A binder for this site on the Maribacter copper chaperone CopZ faces a mixed surface, where leucines and phenylalanines lie alongside acidic and neutral polar residues. It has to cover nonpolar side chains without depriving polar groups of partners once water is displaced. The binder here is a helical minibinder of 66 residues. All structures are predictions, and the changes in binding come from a computational model that evaluates them, not from measurement.

Target sequence: MKIKALTLLLFIAFISCNSSKKSISSSDKTIVATTNNTAIILIEGMACQEGCANKIQTNLLQIDGIEEATISYEKAKGEVVFNPNKVSSETILKTITNTKVKDYVYTIKNVEIKK

Starting binder: NPEEEVIIVTIIITTITIIIKENGLKSSEGINILQKTVKIIRKKVSSERAREALTKERKIAIKIIN

Predicted structure:
């Protein structure tokens, strides 16, 4: 078990060392061939993080074009980073409302799209 | 080199998935760790092929963790 964890740490360190000369913190300007949007979505109807919010998050992460998805029960909202050329915000909202956990009904209160 | 990036991404995601399963983490904790790892890797890789591979590996890992 410990050997596999050591192998992972070694690989992560190797990647960090290689990127030191490229200044990855500034590379966000040159490599970005895609323009991602961020959807801030207010979601009602979630009952807990593990049963509701995480299921919605998992379903969103299955969609091609979703770069990041974080659904928070405590904040009653989701933050979804997506490529508008691959997926629409409408598809994201439908995935949220179509997620099936028992009898829970998930409702979209508000959507804000940031470029 | 894109082929090297694809191999590295595959190994990292596979290793993280195994660690999550062996440590008995809850699915929610495992998926959060996986997403953070993917976020870091996505910023470090330069090729579109590696990013596509990363997305594919994330999908597989989520199914395994759940």

Round 1 introduces E4N/I8M into helix 1 of the binder, and the variant ranks better. The starting design has no reliable placement on the target, whereas now binder M8 lies against target F14, and N4 has no persistent partner. Flexible methionine may fit well against the aromatic ring, though the two effects cannot be separated. The variant becomes the working design.

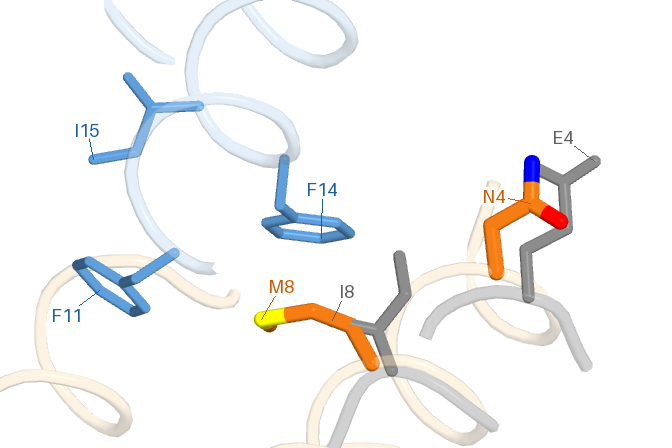
E4N/I8M near target F11, F14 and I15, with old side chains gray, new ones orange and target residues blue. These views use one predicted model apiece and draw its polar contacts as dashes; the text goes by what most predictions agree on, which may be fewer bonds.

In round 2, S28Y/T55H/I62M is predicted to impair binding and is dropped. Previously, binder S28 in helix 2 rested on target N54, while in helix 3 T55 grazed target D64 and I62 met target L61 and Q62. The variant cannot be placed with confidence. Tyrosine may be too bulky for the serine's space, but any of the substitutions could be responsible.

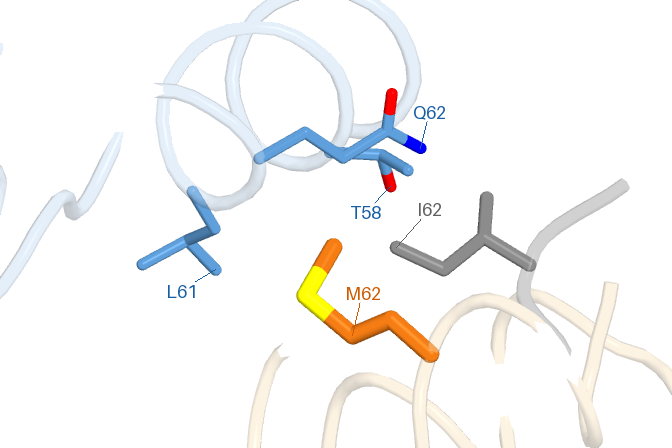
I62M with target T58, L61 and Q62.

Round 3 tests L25I, in a binder loop, and is predicted to leave binding about the same. Neither isomer holds a contact with the target. A salt bridge appears elsewhere, between binder R42 and target E68, without an evident benefit, and the working design keeps leucine.

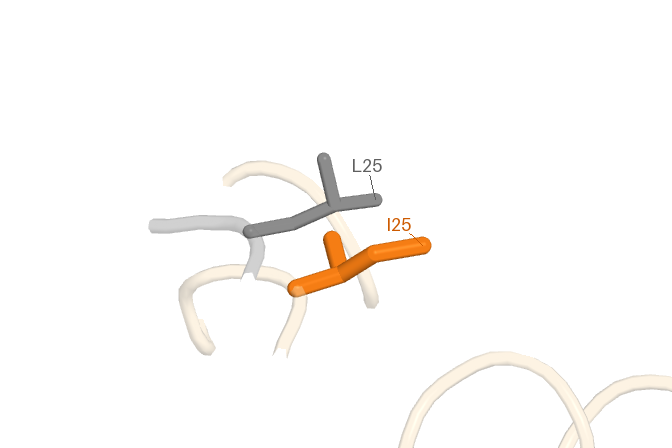
L25I, with no target residue near enough to draw.

Q35F/R58K, in round 4, ranks far worse and is discarded. Binder Q35 in helix 2 and R58 in helix 3 both lay against target L61. The glutamine also hydrogen-bonded to the backbone of target A69, and the arginine to that of L61, I66 and E67. Phenylalanine offers no such bond, and lysine keeps the charge but lacks the broad array of donors in guanidinium. Either loss might explain why no dependable pose remains.

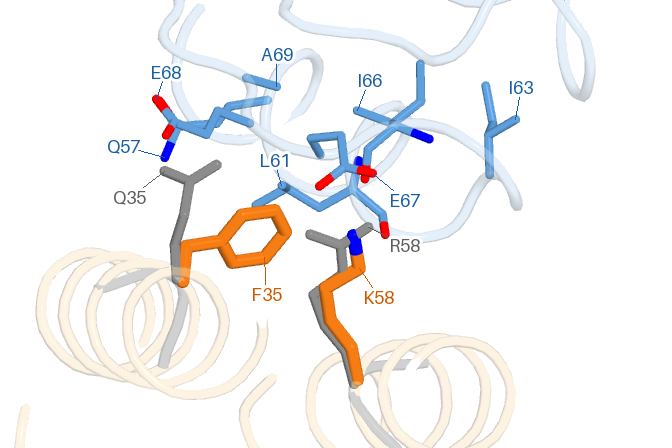
Q35F/R58K laid onto the earlier design's pose, near target L61, I66, E67 and A69.

With N1S/I60R in round 5, the binder is predicted to bind much more tightly, and this becomes the working design. Neither position, at the N terminus or in helix 3, engages the target steadily before or after. Elsewhere, binder K26 and the backbone of S28 reach target E50, and N23 reaches target I3. Binder M8 and I12 lose contact with target F14 and F11, respectively, and binder E48 loses its salt bridge to target K86. The benefit seems indirect, and the contacts do not reveal its cause.

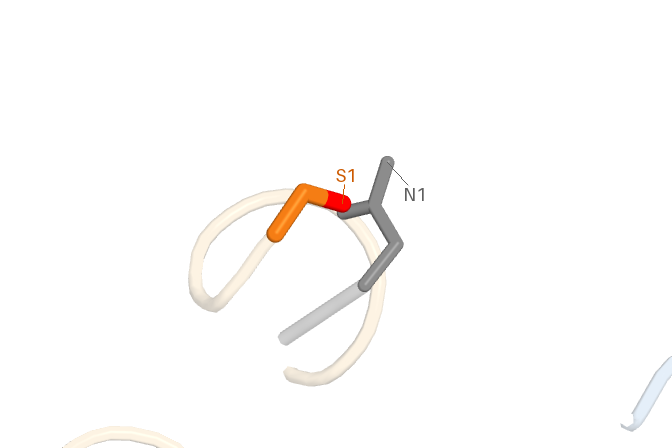
N1S, with no target residue within drawing range.

Round 6 makes the single substitution S28A in helix 2, which is predicted to be very harmful. The serine hydrogen-bonded to target E50 through both backbone and side chain, whereas alanine merely rests on target N54. The binder shifts, and its K26 also leaves E50. The hydroxyl probably helps hold the start of this helix against the carboxylate, and serine is retained.

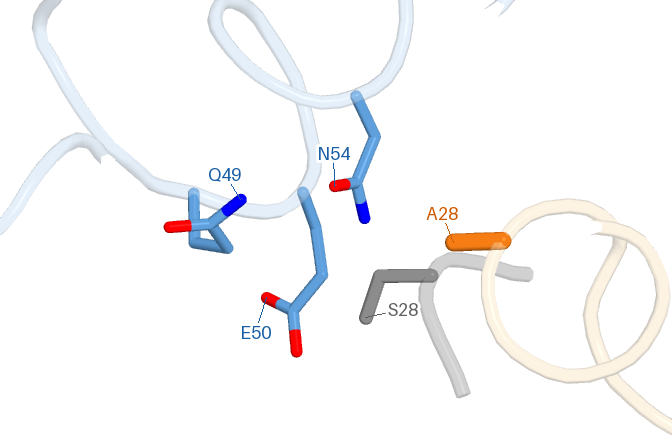
S28A beside target Q49, E50 and N54.

K21I/K39S ranks worse in round 7 and is not kept. Binder position 21, in helix 1, has no regular partner in either form. K39, in helix 2, lay along target E68 and formed a salt bridge with it, while serine manages only a hydrogen bond. The pose moves, and although the bridge from binder E48 to target K86 returns, it apparently does not compensate for the changes.

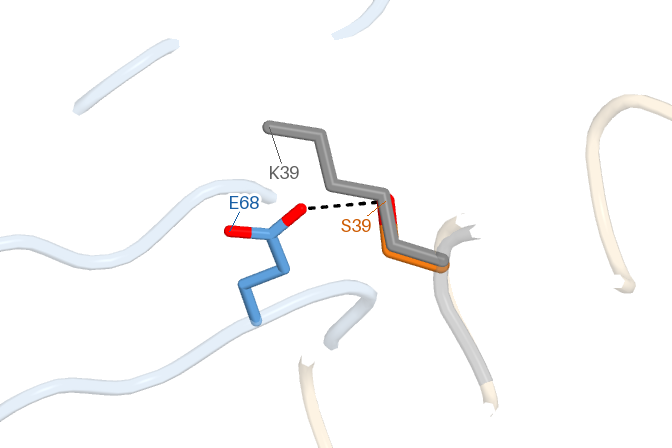
K39S and target E68, with the old binder laid onto the new pose.

In round 8, I12L/Q35R/I62Q is predicted to weaken binding greatly and is rejected. Binder I12 in helix 1 had touched target F14, Q35 had met L61 and the A69 backbone, and I62 had covered T58 and L61. The variant's placement is uncertain. Arginine may be too long to reproduce the glutamine's hydrogen bond, and a polar amide at 62 may cover leucine poorly.

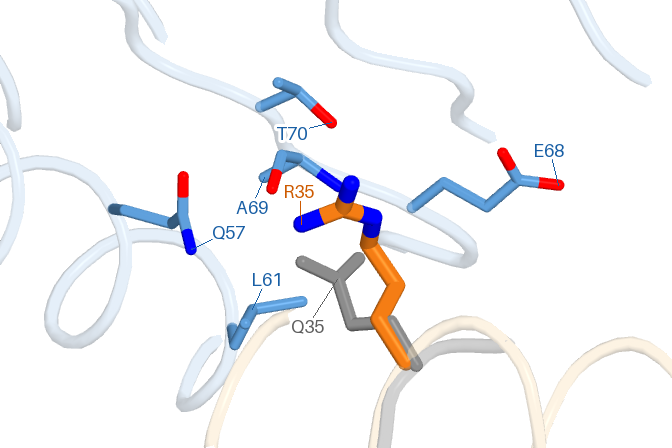
Q35R laid onto the earlier design's pose, near target Q57, L61 and A69.

Round 9 brings I12F/I31Y, which ranks much worse and is set aside. Binder I12 sat against target F14, and I31, in helix 2, against target T58. With aromatic rings at both positions no credible pose emerges, suggesting that at least one lacks room.

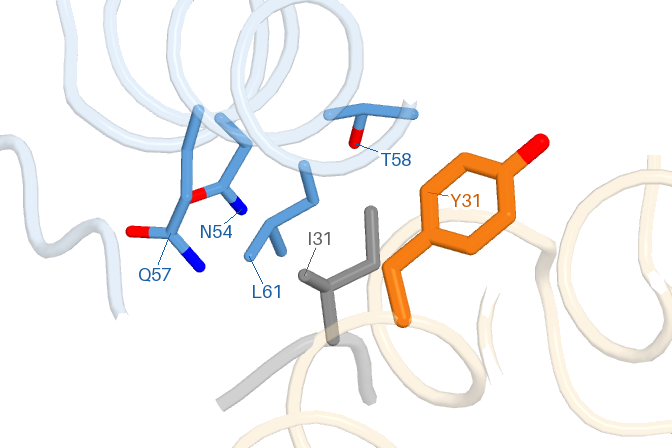
I31Y among target N54, Q57, T58 and L61.

For I40F/K59L in round 10, the prediction is much weaker binding, so the working design stands. Binder I40 in helix 2 contacted target F11, while K59 in helix 3 lay on target Q62 and paired with D64. Leucine cannot form that salt bridge, and phenylalanine may crowd F11, but without a trustworthy pose the cause stays open.

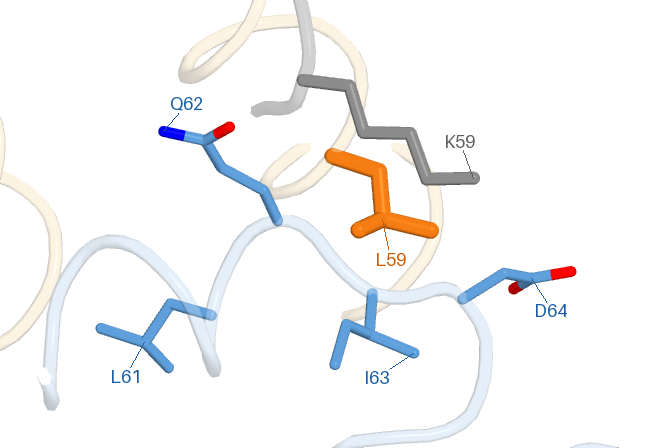
K59L near target L61, Q62 and D64.

Round 11, T15E/S27L/I40S, ranks far worse and is also left behind. Binder T15 in helix 1 had met target L10, S27 at the start of helix 2 had brushed E50 and N54, and I40 had met F11. The substitutions put a charge by a leucine, a greasy group by polar residues and a hydroxyl by an aromatic ring. Any of these mismatches could account for the failure to find a clear pose.

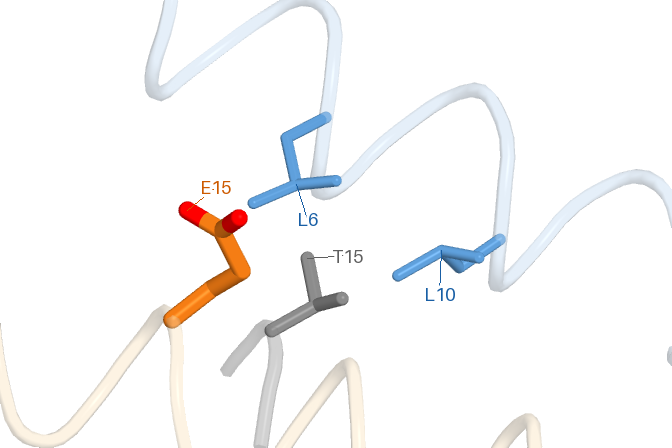
T15E near target L6 and L10.

T37I, in helix 2, is predicted to improve binding in round 12 and joins the working design. The threonine only skimmed target F11, and the isoleucine has no lasting target contact. Binder M8 gains a contact with target I15 as binder I12 leaves target F14. Isoleucine may stabilize the binder's helices, but the interface offers no direct explanation.

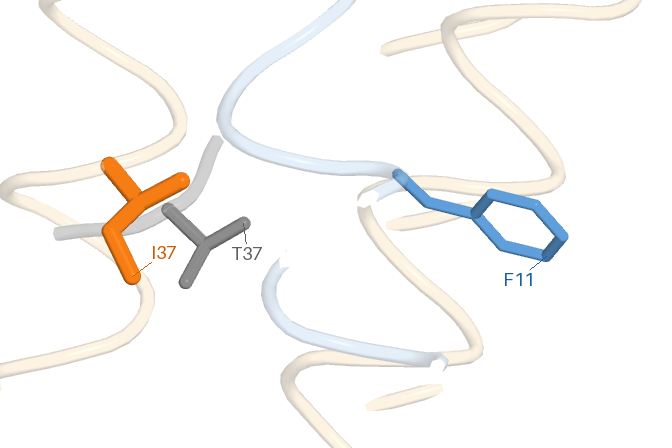
T37I and target F11.

Round 13 places T15I/I18K/N23M in helix 1, and the variant ranks better and is carried forward. None of these positions had a steady contact just beforehand, and afterwards only binder I15 lightly touches the target, at T7. The backbone of binder S27 now hydrogen-bonds to target E50, while binder M8 leaves target I15 and binder I31 leaves T58. The added bond may help, but no single substitution can be credited.

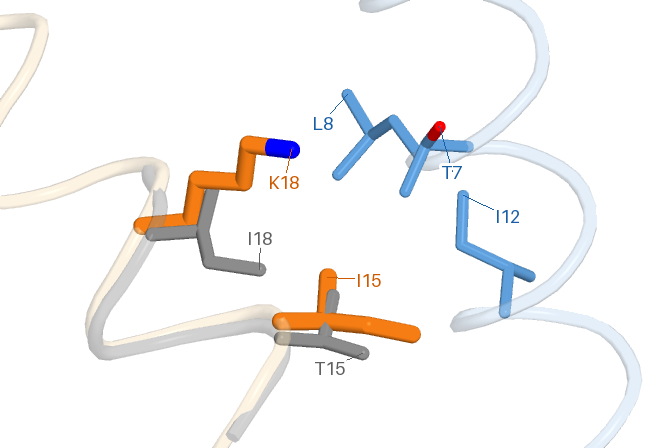
T15I/I18K near target T7, L8 and I12.

In round 14, I19V/E22I/K59A is predicted to be strongly harmful and is dropped. In helix 1, binder position 19 trades a faint contact with target L8 for one with T7, and E22I removes the packing and salt bridge with target K4. Binder A59 still touches target Q62 but loses the lysine's hydrogen bond to that backbone and its bridge to D64. The binder shifts and its residues 26 to 28 lose contacts with target E50, suggesting that these charge pairs help set the overall orientation.

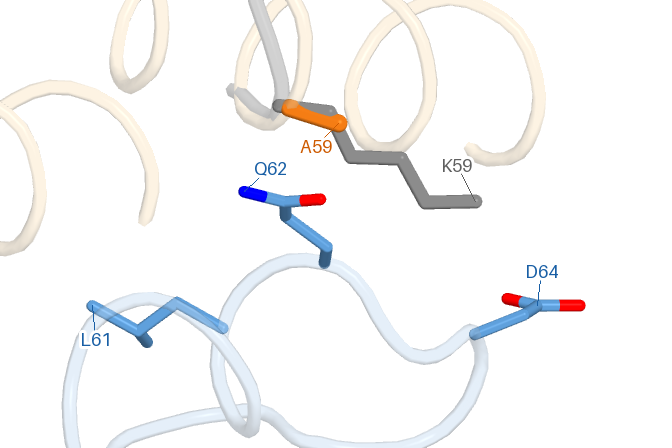
K59A beside target L61, Q62 and D64.

I15T/R42S ranks much worse in round 15 and is not adopted. Restoring threonine at binder position 15 removes a marginal contact with target T7. In helix 2, R42 lay along target E67 and formed a salt bridge, which serine reduces to a hydrogen bond. Again the pose moves and contacts with target E50 are lost. The missing charge is a plausible cause, though the reversion may contribute.

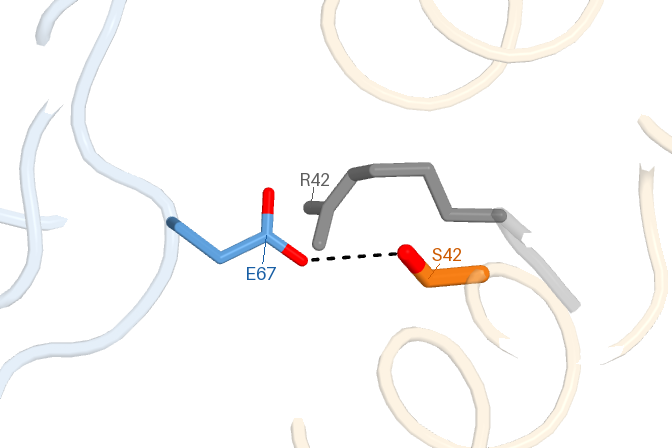
R42S with target E67.

Round 16 tests E22M/I31K, which is predicted to impair binding severely and is discarded. Methionine cannot replace the salt bridge from binder E22 to target K4. Binder I31 was loosely surrounded by target N54, Q57, T58 and L61, where a lysine would find no acidic partner. No well-defined pose remains to distinguish these explanations.

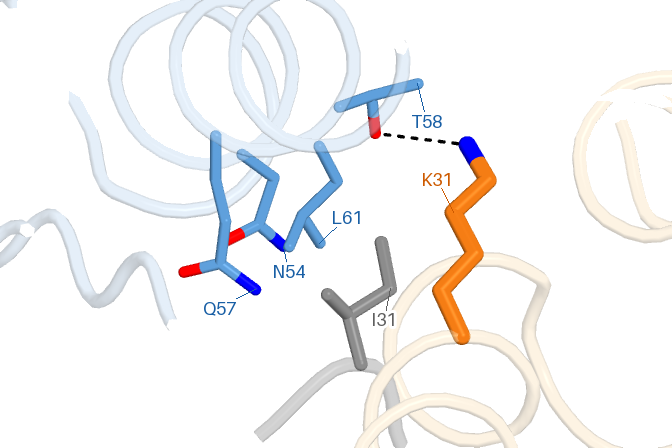
I31K among target N54, Q57, T58 and L61.

S27K, in round 17, ranks far worse and is rejected. The backbone of binder S27 hydrogen-bonded to target E50, but the lysine makes no stable contact despite its complementary charge. As the binder shifts, K26 and S28 lose contacts with E50, and M8 leaves target F14. A small residue here probably lets the start of the helix approach the carboxylate closely.

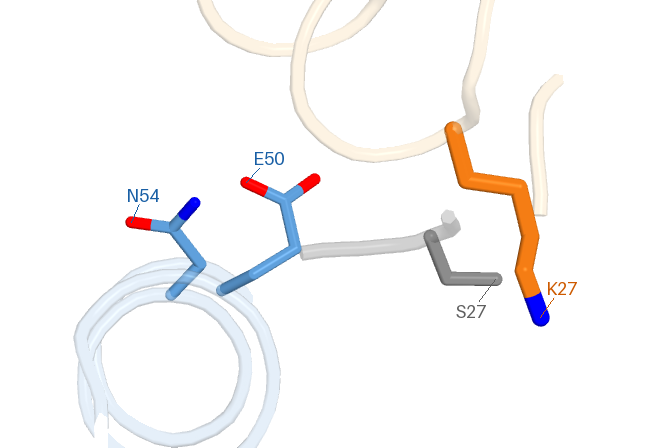
S27K near target E50 and N54.

The best design is that of round 13, which carries N1S/E4N/I8M/T15I/I18K/N23M/T37I/I60R. It ranks far better than the start and has a confidently predicted interface.

Final binder: SPENEVIMVTIIITIITKIIKEMGLKSSEGINILQKIVKIIRKKVSSERAREALTKERKRAIKIIN

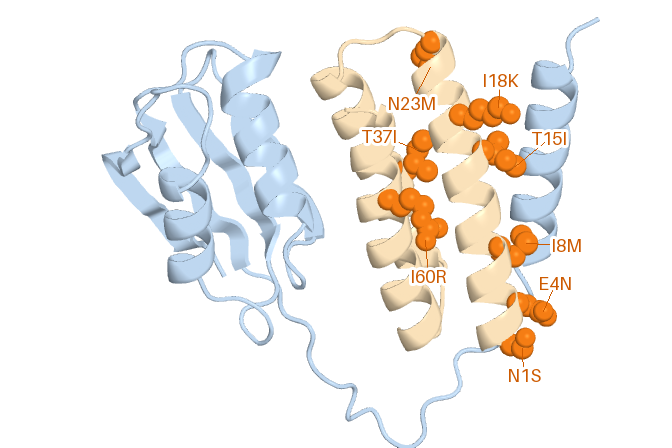
The final complex, with the target pale blue, the binder pale orange and side chains that differ from the start as orange spheres.

The predictions favor a binder that presents the start of helix 2 to target E50, with K26 alongside and serines at 27 and 28. Single substitutions support both serines, arguing against lysine at 27 and against losing the hydroxyl at 28. The other preferences are less certain, because they rest on modelled contacts and combined substitutions. They include long cationic side chains at binder 39, 42 and 59 for target E68, E67 and D64, and an acid at binder 22 for target K4. Binder Q35 and R58 satisfy exposed target backbone, while N32 and N66 hydrogen-bond to target Q57 and N54. Medium-sized nonpolar residues suit binder 8, 12 and 16, against target F11 and F14, and binder 31 and 62, near target T58 and L61. The predictions discourage removing the charge pairs or backbone hydrogen bonds, and placing aromatic or polar groups at the interface isoleucines. With those features preserved, the predicted gains come mostly from positions that have little direct contact with the target.